How does a small protein hold on to a surface that is part oil and part charge? The target here, a DUF2493 domain-containing protein from Pseudomonadota, offers helices and loops where leucines, alanines and aromatic rings lie beside glutamines and arginines. A binder has to cover the greasy parts without stranding polar groups away from water.

The target sequence: MKIIVCGSRDYAQQGYLESWLDRFHSVTPVSLLIYGGATGADRLAATWATKNDIPTALYPAQWKSYGLAAGPIRNAQMLLERPDRVIAFPGGKGTANMIKQAKRAGFQVIKV

The starting design, a 63-residue minibinder that meets the site with two helices: VNEDDERELYEMLRRVLEALLAQVKAIEDPEERLRVFEEKLEGFLRIARGVERRIAAARARRQ

Predicted structure:
Amino acid sequence: MKIIVCGSRDYAQQGYLESWLDRFHSVTPVSLLIYGGATGADRLAATWATKNDIPTALYPAQWKSYGLAAGPIRNAQMLLERPDRVIAFPGGKGTANMIKQAKRAGFQVIKV
Amino acid sequence: VNEDDERELYEMLRRVLEALLAQVKAIEDPEERLRVFEEKLEGFLRIARGVERRIAAARARRQ
């Protein structure tokens, strides 16, 4: 399955994040991690994907091109990868935006 | 809907998003750019939901 991982830029619970992702991976193998490349949850998820030899698709926010809209635009672009699930770790406004877009587009969201 | 049809549906979504981004990029005021993007995003997400429903229905019929 393809997954999006999102969460706070300050998210630091590596063991907890890895245990959740390991459980998802054991039930339905993860074939692609789609992520925004931020610190915190994004970075921990990318480290986990590398440990498990899982391909990644990086979608950085384009601040110079879109300014304040860069984050929301990046979130819309990530949905075009056709994720099977969005896995949301605790986060702020950016995570809330990702959840809102995913739900509106009809993707499954799992809040951890 | 087969895998080629699903690919074509997502290519259409990509083109819709690209057209939206071109309009938004032309807006110089950062706050107006965000407001206009958020307004237009609702249309994109509605189209995306329709595409996902169609793919899900087609997959259910194949199983």

All structures and binding outcomes here are computed predictions, and none is measured in an experiment. Each trial makes one substitution in the template, the best design so far.

The first trial is L9Q, at a leucine in the binder's first helix that has no steady contact with the target. The verdict is sharply reduced predicted binding. The variant has no reliable docked position, and contacts cannot say why. Leu9 may help pack the binder itself, a job that suits polar glutamine less well.

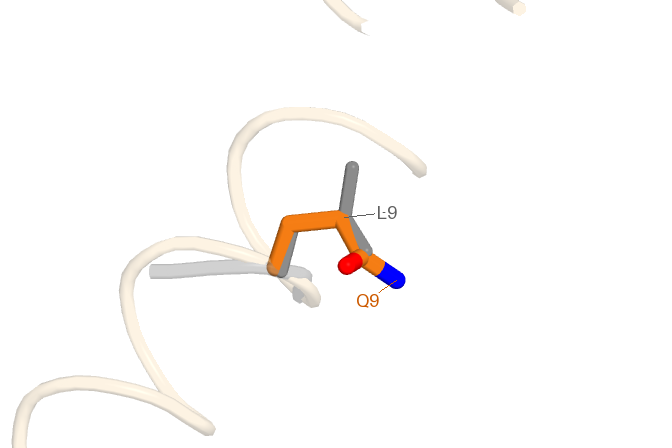
L9Q overlaid on the template's pose, with the old side chain gray, the new one orange, and no target residue (blue in the close-ups) near enough to draw. In every panel, a dashed line is a polar contact in that particular model; the text goes by what most predictions agree on, which may be fewer bonds.

E38M replaces a glutamate in the second helix that also lacks a lasting target contact. The bottom line is much poorer predicted binding. The model cannot place this variant with confidence, and no lost contact accounts for that.

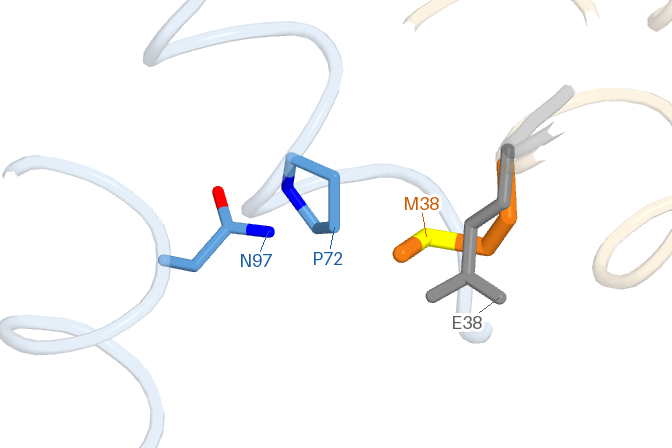
E38M overlaid on the template's pose, near the target's Pro72 and Asn97.

E6D shortens the binder's Glu6, which just grazes the target's Arg82. Set against the target, this variant shows a large loss in predicted affinity. Its placement becomes uncertain even though the charge is kept. Aspartate's weaker taste for helices could contribute, but so faint a contact explains little.

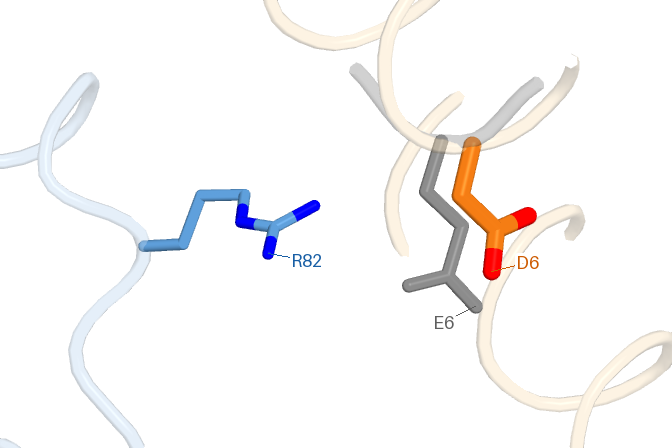
E6D overlaid on the template's pose, beside the target's Arg82.

L13S puts serine where the binder's Leu13 rests on the target's Leu80. The verdict is reduced predicted binding. Serine hardly reaches Leu80, and the binder's Leu21 trades the target's Tyr66 for Gln77. A salt bridge appears between binder Glu52 and target Arg82, but apparently cannot make up for the lost nonpolar packing.

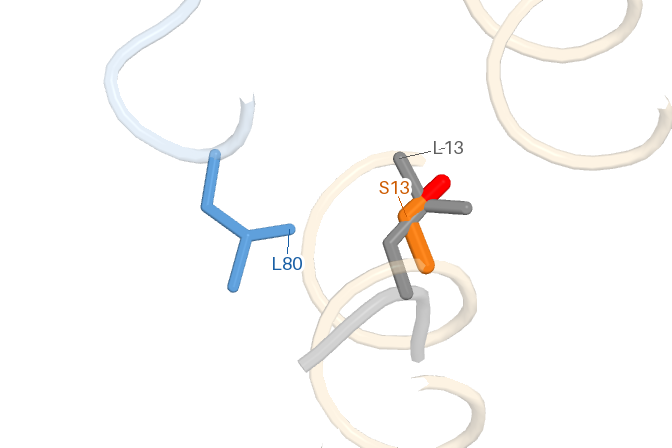
L13S with the target's Leu80.

F44V changes another partner of the target's Leu80, the binder's Phe44 in the second helix. Predicted binding comes out far weaker. No dependable pose remains to inspect. Valine is still hydrophobic, but it is probably too short to fill the ring's space, and its branching near the backbone suits a helix poorly.

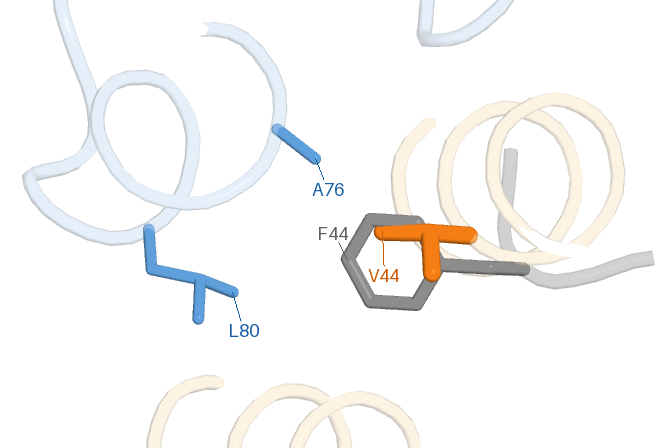
F44V overlaid on the template's pose, with the target's Ala76 and Leu80.

L21D brings a charge to the binder's Leu21, which lies against the target's Tyr66 and Ile73. The variant suffers a large loss in computed affinity. It finds no settled position, plausibly because a carboxylate gives up water here and gets little back from these largely nonpolar neighbors.

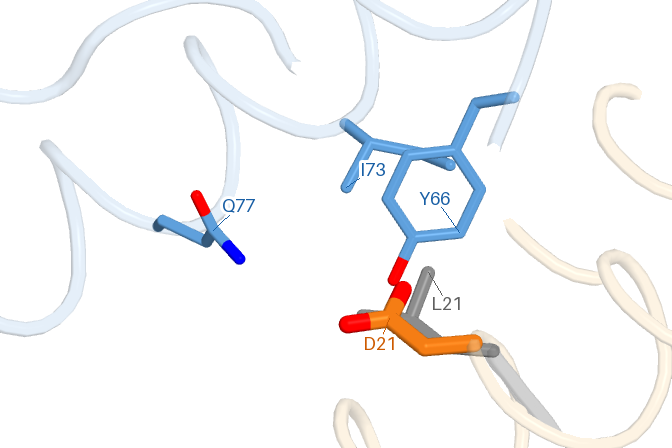
L21D with the target's Tyr66, Ile73 and Gln77.

L21F offers the same Tyr66 and Ile73 an aromatic ring in place of leucine. The verdict is greatly reduced predicted binding. Again the docking is uncertain. Taken together, the two substitutions suggest that this spot needs both a nonpolar side chain and something close to leucine's size and shape.

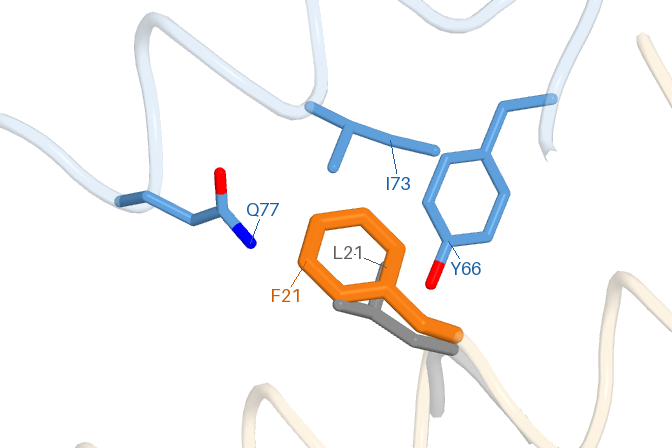
L21F overlaid on the template's pose, with the target's Tyr66, Ile73 and Gln77.

L41D swaps in aspartate for the binder's Leu41, which leans on the target's Gln101. The bottom line is improved predicted binding, and this variant becomes the template. Asp41 only brushes the target's Ala76 and Gln101, so the contacts do not explain the gain. Perhaps a short polar group sits more comfortably than leucine beside the glutamine.

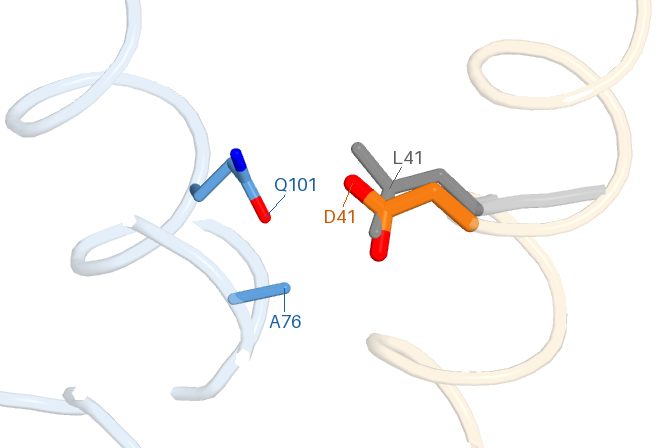
L41D with the target's Ala76 and Gln101.

A48Q lengthens the binder's Ala48, which makes only glancing contact with the target's Ala105. This variant gains predicted affinity, and the template now carries both L41D and A48Q. Gln48 packs against Ala105 and hydrogen bonds to the backbone of the target's Leu79, while binder Glu52 forms a salt bridge with target Arg82. Glutamine seems to fill unused space and deliver its amide to a partner that alanine cannot engage.

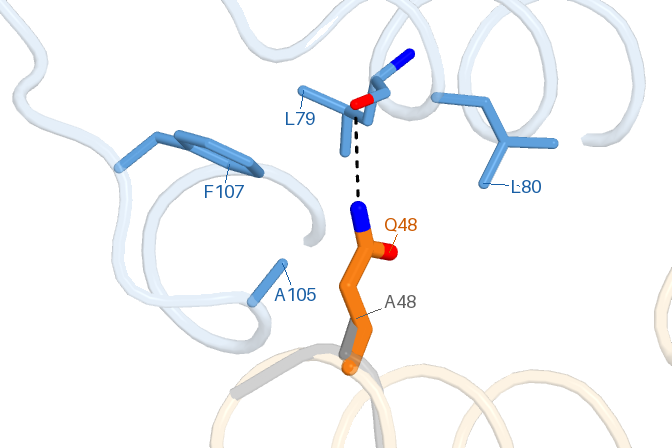
A48Q with the target's Leu79, Leu80, Ala105 and Phe107.

L34Q places a glutamine at the binder's Leu34, which sits on the target's Leu68 and Ala69. The verdict is much weaker predicted binding. The binder shifts, and Gln34 hydrogen bonds to the target's Ser19, outside the original site. Binder Tyr10 and Arg14 lose the target's Leu80, and binder Lys25 loses Tyr66. Leu34 is likely a hydrophobic anchor that keeps the helices in register with the target.

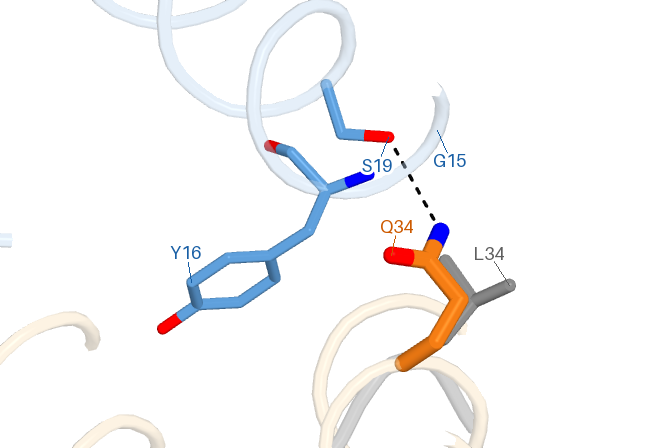
L34Q with the template laid onto the new pose, near the target's Gly15, Tyr16 and Ser19.

E42W replaces the binder's Glu42, which forms a salt bridge with the target's Arg104. Predicted binding is essentially unaffected, so the template stays. Tryptophan packs against that arginine, and this contact may stand in for the ion pair.

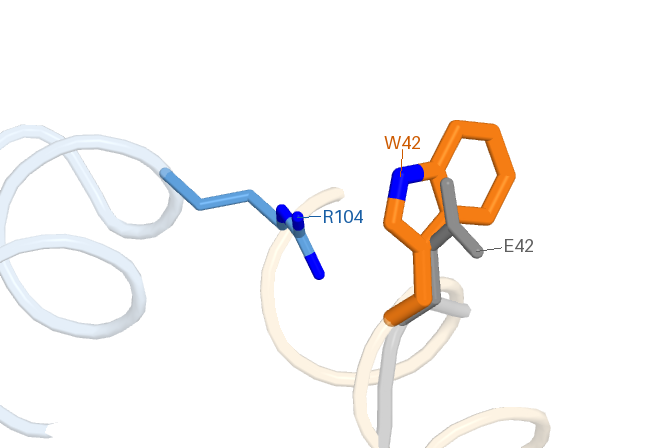
E42W with the target's Arg104.

E31N removes the charge from the binder's Glu31, at the fringe of the target's Leu68. The variant shows no real change in predicted affinity. Asparagine touches Leu68 just as lightly, suggesting that this side chain contributes little.

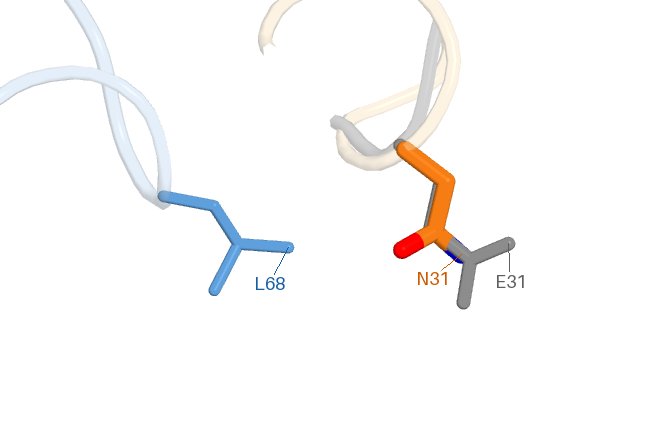
E31N with the target's Leu68.

K25R exchanges one positive residue for another where the binder's Lys25 lies along the target's Tyr66. The verdict is about the same predicted binding, and lysine is kept. Arginine holds the Tyr66 contact and also reaches the target's Ser65. Both side chains are long and flexible, and probably do much the same job.

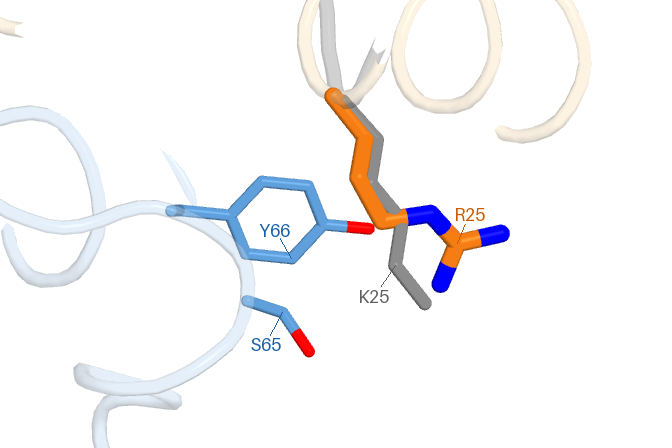
K25R with the target's Ser65 and Tyr66.

E31K reverses the charge of the binder's Glu31, still only grazing the target's Leu68. The bottom line is that predicted binding holds roughly level. Lysine's contact is equally faint, and binder Arg33 loses a hydrogen bond to the target's Tyr66 backbone at no evident cost. With negative, neutral and positive residues faring alike, position 31 probably faces mostly water.

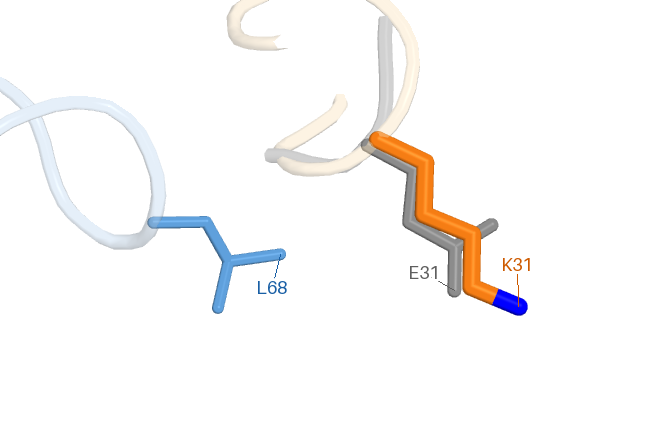
E31K with the target's Leu68.

I55V trims one carbon from the binder's Ile55, which in the current template packs against the target's Arg82. This variant loses predicted affinity. Valine makes no steady target contact, and the salt bridge from binder Glu52 to Arg82 disappears too. Isoleucine may hold the arginine where the glutamate can reach it.

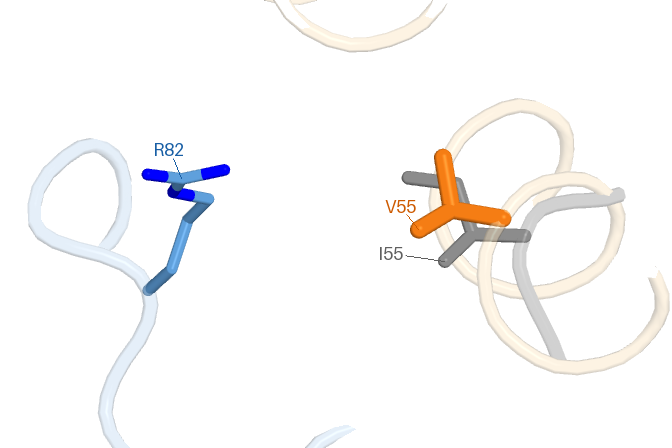
I55V with the target's Arg82.

E42I tries a branched hydrocarbon in place of the binder's Glu42, the salt-bridge partner of the target's Arg104. The verdict is largely unchanged predicted binding. Isoleucine packs on the arginine, while binder Arg33 lets go of the target's Tyr66 backbone. As with tryptophan, packing seems an adequate replacement for the charge pair, though it earns no place in the template.

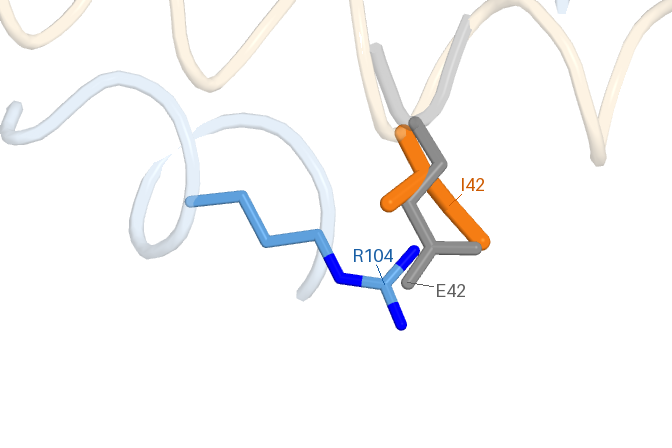
E42I with the target's Arg104.

F37L removes the ring of the binder's Phe37, which covers the target's Pro72 and Ile73. Predicted binding ends up far poorer. The model offers no trustworthy pose. Aromatic rings often stack well on proline, and the smaller leucine probably cannot span the same surface.

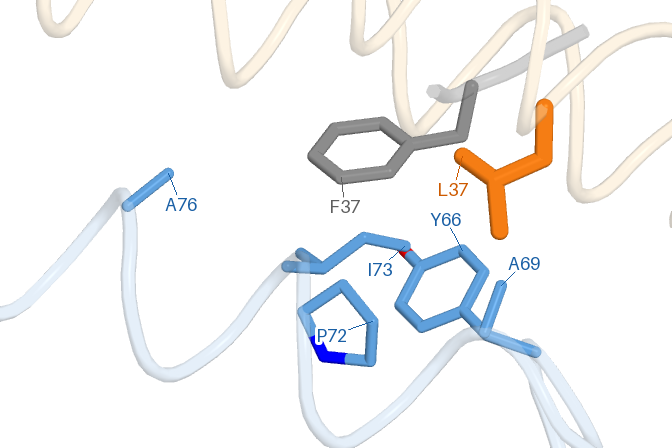
F37L overlaid on the template's pose, with the target's Tyr66, Ala69, Pro72, Ile73 and Ala76.

K25W sets a tryptophan where the binder's Lys25 meets the target's Tyr66. The variant shows a steep drop in computed affinity. It cannot be docked with any certainty. Since arginine is tolerated here, the trouble may be the rigid bulk of the indole, the missing positive charge, or both.

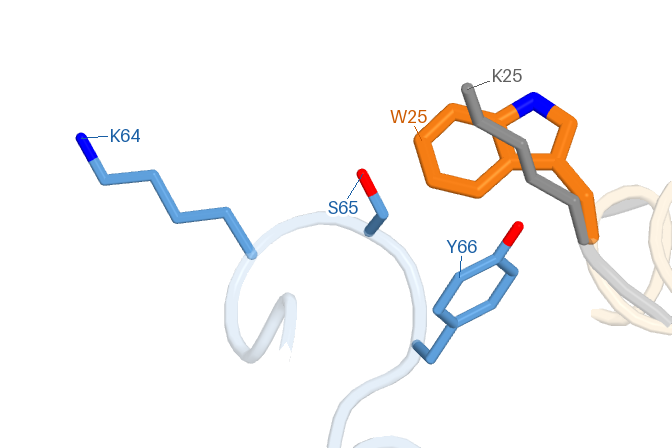
K25W overlaid on the template's pose, with the target's Lys64, Ser65 and Tyr66.

The best design overall is the starting sequence with L41D and A48Q. It is predicted to bind far better than the start, and its interface is modelled with confidence.

The final sequence: VNEDDERELYEMLRRVLEALLAQVKAIEDPEERLRVFEEKDEGFLRIQRGVERRIAAARARRQ

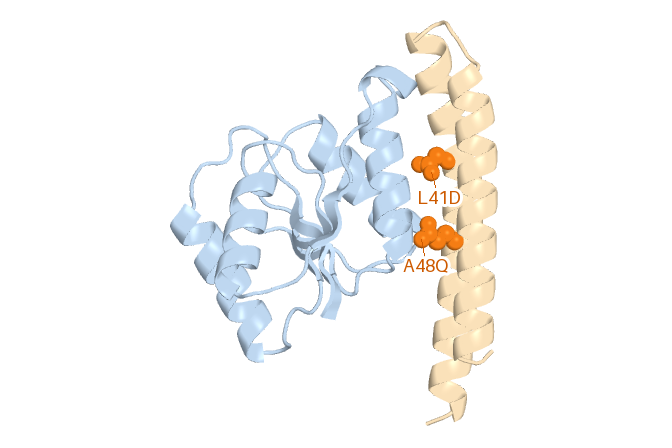
The whole final complex, with the target pale blue, the binder pale orange, and the side chains changed by L41D and A48Q as orange spheres.

So what does this target want? The predictions favor a closely fitted hydrophobic center. On the binder, that means leucine at 21 against the target's Tyr66 and Ile73, leucine at 34 on Leu68 and Ala69, and phenylalanine at 37 over Pro72 and Ile73. The target's Leu80 is best met by phenylalanine at 44, with leucine retained at 13. Binder Tyr10, Arg14 and Leu17 also gather around Leu80, though no trial tests them.

Along the second helix, the predictions favor aspartate over leucine at binder position 41, and a glutamine at 48 that reaches the target's Leu79 backbone. Isoleucine at 55 appears to support the pairing of binder Glu52 with target Arg82. Position 25 takes a flexible positive residue, lysine or arginine, while positions 31 and 42 accept quite different side chains with little predicted effect.

The changes to avoid are shrinking the hydrophobic anchors, making them polar, or putting large rings at binder positions 21 and 25. Nor is a residue free to change just because it makes little or no contact with the target: the predictions strongly prefer the binder's Glu6, Leu9 and Glu38 to the replacements tried.